Researcher: The target is ribosomal silencing factor RsfS from Actinomycetota: MENASTSHLESRALVDAAVVAADAKLAEELVALDVSELLGVVDYFVIASGRNSRQVSTLVDSIEEATKAHTDRGPLRVEGVKDASWVLMDYGDVVVHVFLDETRRFYDLEHLWSGAPRVDLSQVLPRARNEKASGS

The starting design is a 71-residue minibinder: SEDPKEALRRIIAEFRRVAGDDERLTRKYARVVVRFANLMLGLDEIDEREIDRVVESPDPLEEIRRIIDAA

This is the structural model for those sequences.
């Protein structure tokens, strides 16, 4: 089996680029889930929240720019941009979800896919942000 | 193989298992599945009005399953 058409390393690079871009624009509740065993055709979900529609749109633009710049991949489709409450960015092997905060809480995708392992993002996100949260 | 329809059927089965008899949860999950089905099957666009129609049908997850099977 030589040169699998889409490797986990390629998909992980896309996840990392999306997460870094979203974090740079102050996205809230950044999570990545390994859904490959549940879904097969999709390996990862990336989930991010913005506090208002303008930030949701900024996150989408930032993610699209960064994934293109760092992985040479743009999304195959982007849906939901007009309403900016739940935007799906389909890269094939990765689907990025950008939610308005209240819409994120309504759908609660992390609970829905609670059986999916979380992707460790500690290598690409600043630890200083997470260290303060753990103290409380 | 990695058939999008198979993946969607697994999603529907899992969502039905999680939602059980909870109609509110079923409608919430149906909206999620409609978005995933449209995306994974490569359909051109999601009209929010179409999403609302499917979600408010008498059996939303079954309606989505029929759409997937027909696609």
């Amino acid at each position: 089996m030589e040169n699998a058409s889409t490797s986990h390393l390629e998909s992980r690079a896309l996840v990392d680029a999306a997460v870094v871009a979203a974090d740079a624009k102050l996205a809230e509740e950044l999570v990545a889930l390994d859904v490959s065993e549940l879904l097969g055709v999709v390996d990862y979900f990336v989930i991010a929240s913005g506090r208002n529609s303008r930030q949701v749109s900024t996150l989408v633009d930032s993610i699209e720019e960064a994934t293109k710049a760092h992985t040479d991949r743009g999304p195959l489709r982007v849906e939901g941009v007009k309403d900016a409450s739940w935007v799906l960015m389909d890269y094939g092997d990765v689907v990025v979800h950008v939610f308005l905060d209240e819409t994120r809480r309504f759908y609660d995708l992390e609970h829905l896919w609670s059986g999916a392992p979380r992707v460790d993002l500690s290598q690409v996100l600043p630890r200083a942000r997470n260290e303060k949260a753990s103290g409380s | 193989s990695e058939d999008p329809k198979e993946a969607l059927r697994r999603i529907i089965a899992e969502f039905r298992r999680v939602a059980g008899d909870d109609e509110r949860l079923t409608r919430k999950y149906a909206r999620v599945v409609v978005r995933f089905a449209n995306l994974m099957l490569g359909l051109d666009e999601i009209d929010e009005r179409e999403i609302d129609r499917v979600v408010e049908s008498p059996d939303p997850l079954e309606e989505i399953r029929r759409i997937i099977d027909a696609a």

How does it sit?

Modeller: All structures and outcomes here are computed predictions, so real binding may differ. The binder's first helix lies against target Leu38, Leu39 and Leu112. Its second helix covers target Phe106 and Tyr107 and crosses a sheet, where Phe45, Trp86 and Leu88 lie beside charged Arg77, Glu79 and Asp90. Each variant is compared with the parent sequence, the best design so far.

Researcher: What do I11M and N38K do?

Modeller: Predicted affinity rises, and both mutations are kept. In the first helix, Met11 retains isoleucine's contact with target Leu39 and also reaches Trp113. In the second, Lys38 replaces a hydrogen bond to target Glu79 with a salt bridge, although backbone hydrogen bonds from binder positions 38 and 43 to target Arg77 disappear. Either mutation could supply the gain.

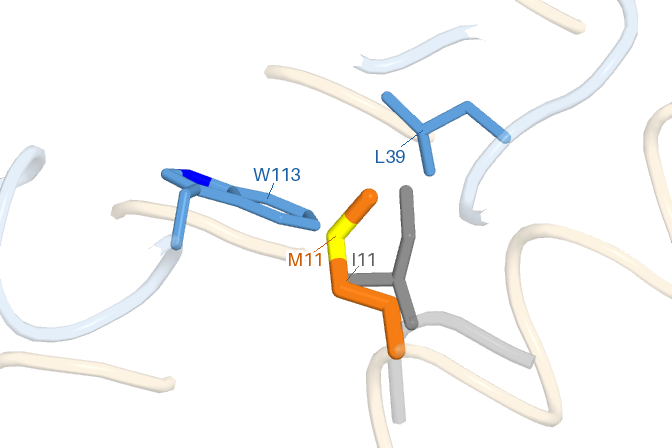
I11M beside target Leu39 and Trp113, with the old side chain gray, the new one orange and target residues blue. Here and below, any dashes link polar atoms that lie close in one sampled model; the text follows the consensus of the predictions, so the two can differ.

Researcher: What about E14R with R35P?

Modeller: This variant is predicted to bind worse. Binder Glu14 has no stable contact, while Arg35 rests on target Trp86 and Leu88 and hydrogen-bonds to the Trp86 backbone. The variant cannot be placed reliably, so its contacts are unknown, but proline may disrupt the second helix.

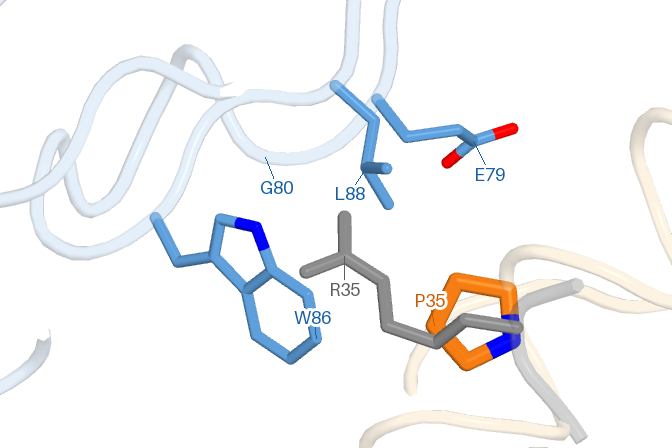
R35P near target Trp86 and Leu88.

Researcher: And E14L with R35H?

Modeller: Predicted affinity falls. Leu14 gains contact with target Trp113, but His35, though still against Trp86, loses Leu88 and the backbone hydrogen bond. Histidine's shorter reach may cost more than the leucine adds.

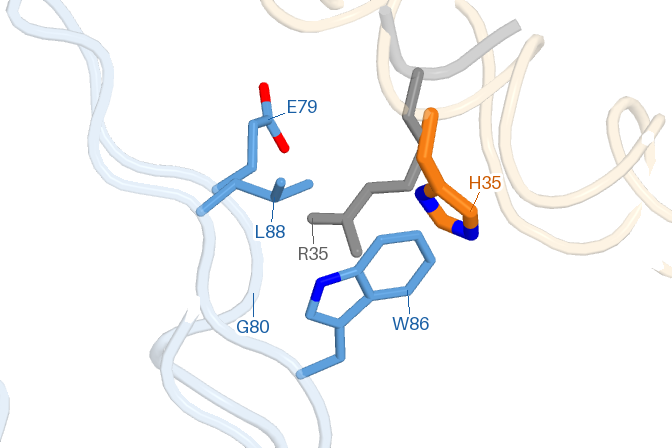
R35H near target Trp86 and Leu88.

Researcher: How do R10A and G42Y fare?

Modeller: Predicted binding is about the same, so the parent sequence stays. Ala10 gives up arginine's hydrogen bond to the target Leu38 backbone, while Tyr42, in a binder loop, settles against target Arg77, which glycine only grazes. The effects may cancel, or both may be small.

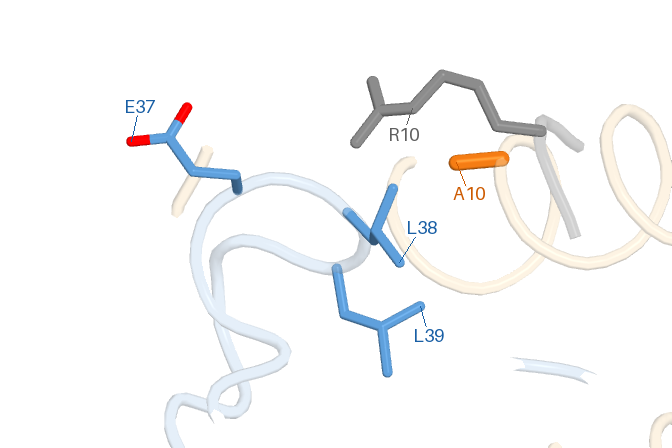
R10A beside target Glu37, Leu38 and Leu39.

Researcher: What does P4R do alone?

Modeller: It is predicted to strengthen binding greatly, and it joins the parent sequence. Pro4, early in the first helix, has no lasting contact, whereas Arg4 forms a salt bridge with Asp90 on the target's sheet. That charge pair probably drives the gain, though binder Asp3 and Arg10 also pick up contacts with target Val41 and Leu39.

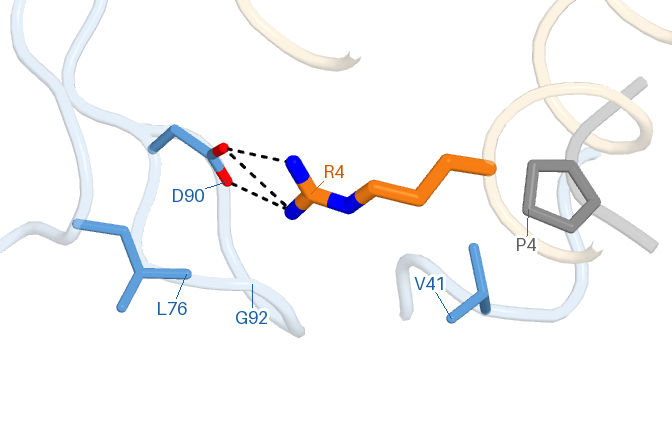
P4R near target Val41, Asp90 and Gly92.

Researcher: And R4H with R35V?

Modeller: That is a far poorer predicted binder. His4 lies against target Val41 without the Asp90 salt bridge. Val35 touches target Trp86 and Leu88, but its side chain cannot hydrogen-bond, and valine suits helices less well. Both mutations may contribute.

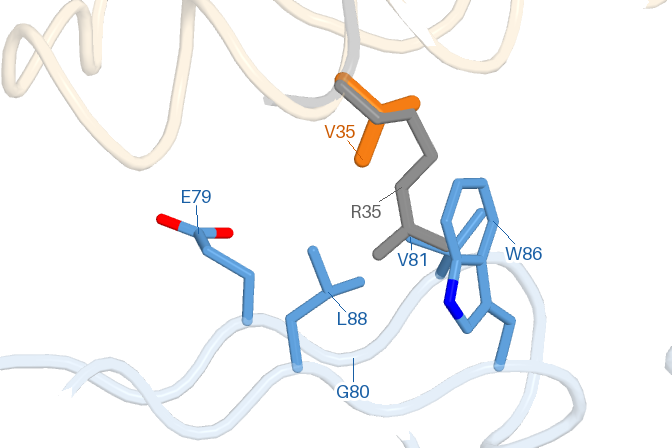
R35V near target Trp86 and Leu88.

Researcher: What happens with M11Y?

Modeller: It is predicted to weaken binding. Tyr11 meets target Leu39 and Trp113 just as methionine does, so the contacts don't explain the loss. A flexible, nonpolar chain may fit there better than a rigid ring.

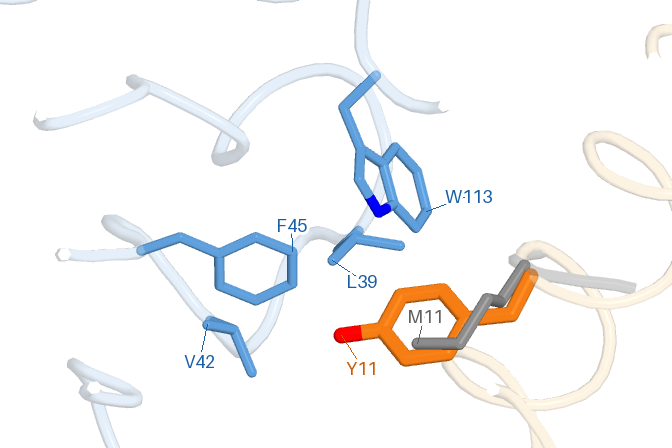
M11Y among target Leu39, Val42, Phe45 and Trp113.

Researcher: How about Y29W and V32D, in the second helix?

Modeller: Predicted affinity falls steeply. Trp29 adds target Tyr107 and His111 to tyrosine's contact with Leu112. Asp32 stays against target Trp86 and Tyr107 but loses Leu109, and binder Arg35 loses its hydrogen bond. Burying a charge in valine's hydrophobic spot is the likely problem, although it isn't tested alone.

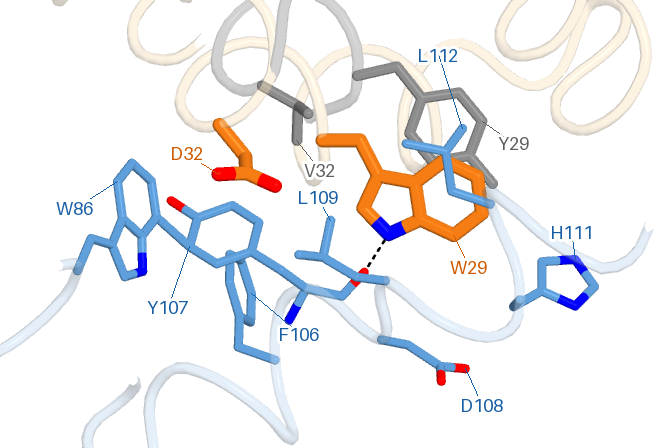
V32D and Y29W among target Trp86, Tyr107, Leu109, His111 and Leu112.

Researcher: And R4Y?

Modeller: The variant is predicted to bind worse. Tyr4 leans on target Val41 and hydrogen-bonds to Asp90, but this neutral interaction apparently cannot replace the salt bridge.

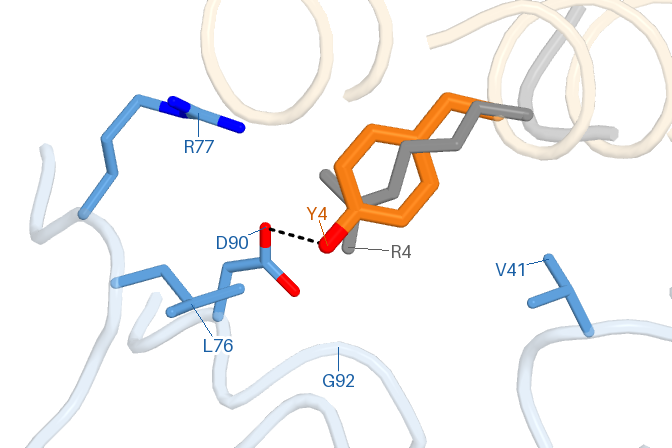
R4Y near target Val41 and Asp90.

Researcher: What about R4K with K28L?

Modeller: Together they are predicted to weaken binding greatly. Despite its charge, Lys4 makes no salt bridge here and only brushes target Val41. In the second helix, Leu28 still lies against target Phe106 and Tyr107 but lacks lysine's hydrogen bond to the Phe106 backbone. Either lost polar link could matter.

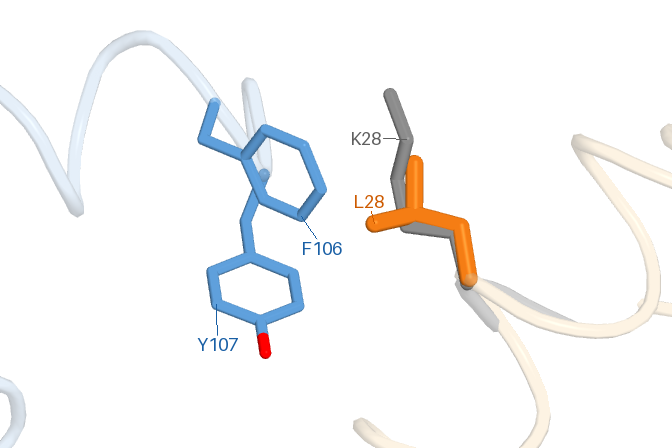
K28L beside target Phe106 and Tyr107.

Researcher: What do D3G and F15V do, in the first helix?

Modeller: Predicted affinity rises sharply, and both are carried forward. Gly3 largely gives up aspartate's contact with target Val41, and Val15 scarcely reaches target Leu112, where phenylalanine meets both Leu112 and Trp113. Binder Phe36 shifts from target Leu88 to Val95. These contacts don't readily explain the gain, though smaller residues might let the helices seat better.

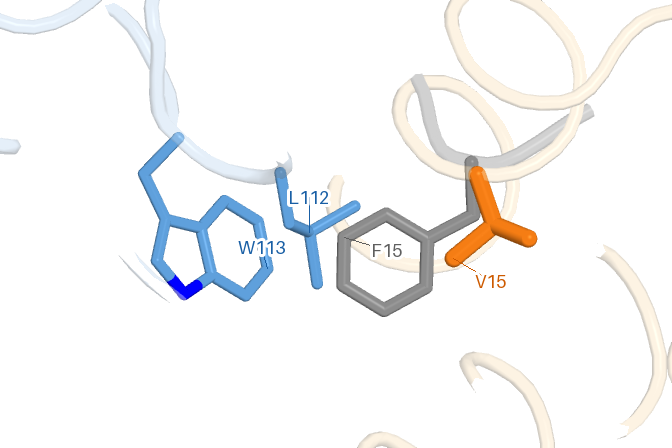
F15V beside target Leu112 and Trp113.

Researcher: And A7Y with V32I?

Modeller: This variant is predicted to bind far worse. In the first helix, Tyr7 adds target Val42 to alanine's contact with Leu39. Ile32 keeps target Trp86, Tyr107 and Leu109 but loses Leu112. Both mutations add bulk, so crowding is plausible at either site.

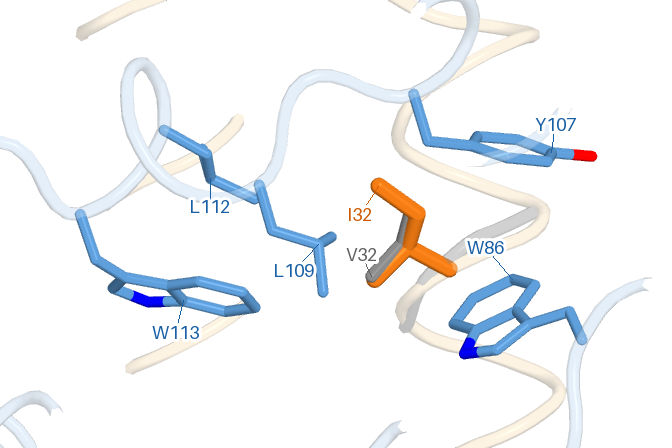
V32I among target Trp86, Tyr107, Leu109 and Leu112.

Researcher: How do F36M and L39K, in the second helix, fare?

Modeller: They make a much poorer predicted binder. Met36 keeps target Phe45 and His97 but trades Val95 for Trp86. Binder Leu39 lies across target Arg77, Glu79, Leu88 and Asp90. Lysine there leaves Asp90 and hydrogen-bonds to the Trp86 backbone, while binder Arg35 loses that bond. A charge against target Leu88 may be costly.

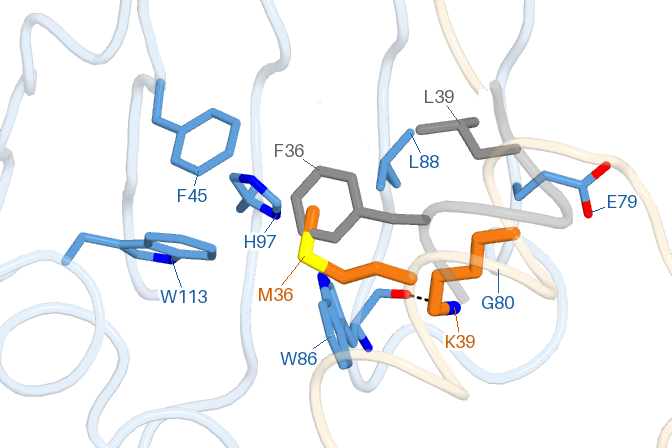
L39K and F36M among target Phe45, Glu79, Trp86, Leu88 and His97.

Researcher: What about E14D with L39A?

Modeller: Predicted affinity is essentially unchanged, and neither is kept. Binder Glu14, by now resting on target Leu38 and Trp113, becomes an aspartate that hydrogen-bonds to Trp113. Ala39 retains only target Leu88, so leucine's wider contacts seem dispensable, unless Asp14 compensates.

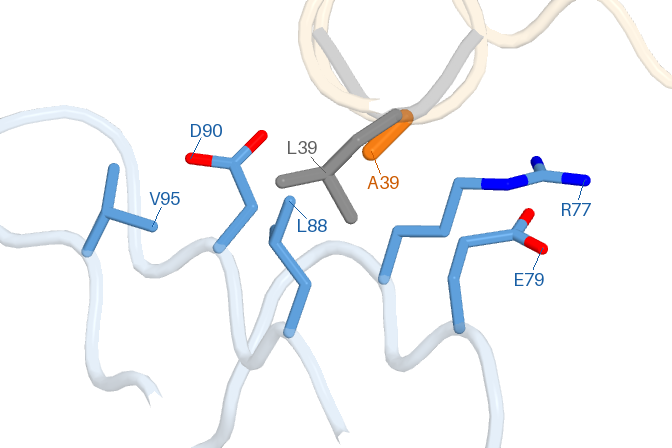
L39A near target Arg77, Glu79, Leu88 and Asp90.

Researcher: And R31D with F36M?

Modeller: The pair is predicted to bind better and enters the parent sequence. In the second helix, Asp31 keeps arginine's contact with target Tyr107 and adds a hydrogen bond to it. Met36 meets target Phe45, Val95 and His97, as phenylalanine does. Binder Arg4 gains a hydrogen bond to the target Gly92 backbone, while Arg35 loses its bond to Trp86. Credit can't be divided, but the result suggests L39K was the main trouble in the earlier pairing with F36M.

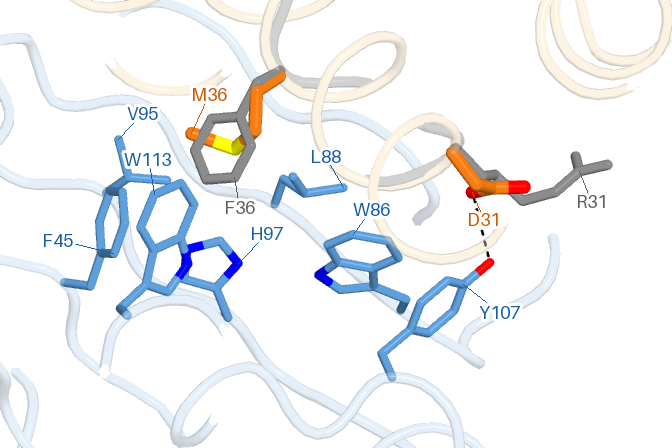
F36M and R31D among target Phe45, Val95, His97 and Tyr107.

Researcher: What do R4K and V18K do?

Modeller: Predicted binding holds about level, so the parent sequence stays. This time Lys4 keeps the salt bridge to target Asp90, though not the Gly92 bond. In the first helix, Lys18 retains valine's contact with target Leu112, adds His111 and hydrogen-bonds to Ser114, perhaps offsetting that loss.

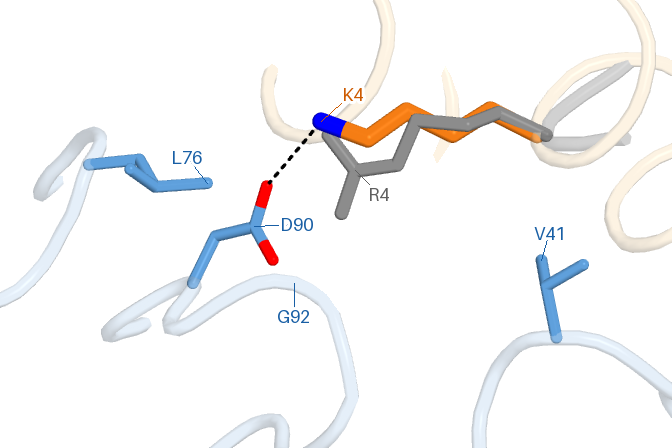
R4K near target Asp90 and Gly92.

Researcher: Which design is best overall?

Modeller: The one carrying D3G, P4R, I11M, F15V, R31D, F36M and N38K: SEGRKEALRRMIAEVRRVAGDDERLTRKYADVVVRMAKLMLGLDEIDEREIDRVVESPDPLEEIRRIIDAA

It is predicted to bind far better than the start, with a confidently modelled interface.

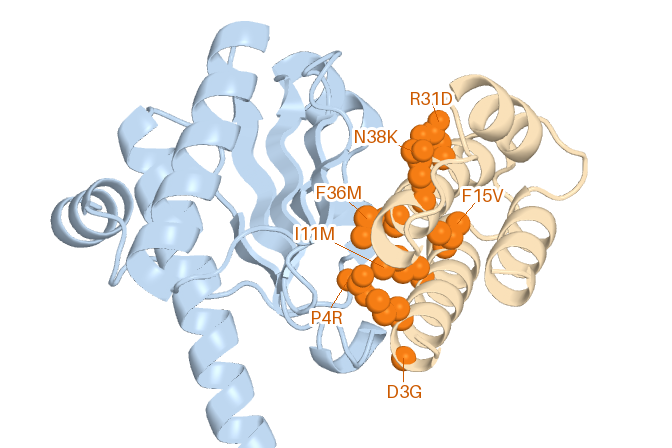
The final complex, with the target pale blue, the binder pale orange and side chains that differ from the start as orange spheres.

Researcher: What does this target want from a binder?

Modeller: On the binder's first helix, the predictions favor a positive charge at position 4 that reaches target Asp90, most dependably arginine, and methionine over tyrosine at 11, against target Leu39 and Trp113. Small residues at 3 and 15 are favored as a pair.

On the second helix, where the evidence comes from paired mutations, they favor Lys28 and Asp31 hydrogen-bonding to target Phe106 and Tyr107, compact nonpolar Val32, Arg35 along target Trp86, a hydrophobic residue at 36 over target Phe45 and Val95, and Lys38 near target Glu79.

They disfavor neutral replacements for binder Arg4, and variants carrying bulk at 7, leucine at 28, charge or extra size at 32, proline, histidine or valine at 35, or lysine at 39. Added contacts alone do not ensure higher predicted affinity.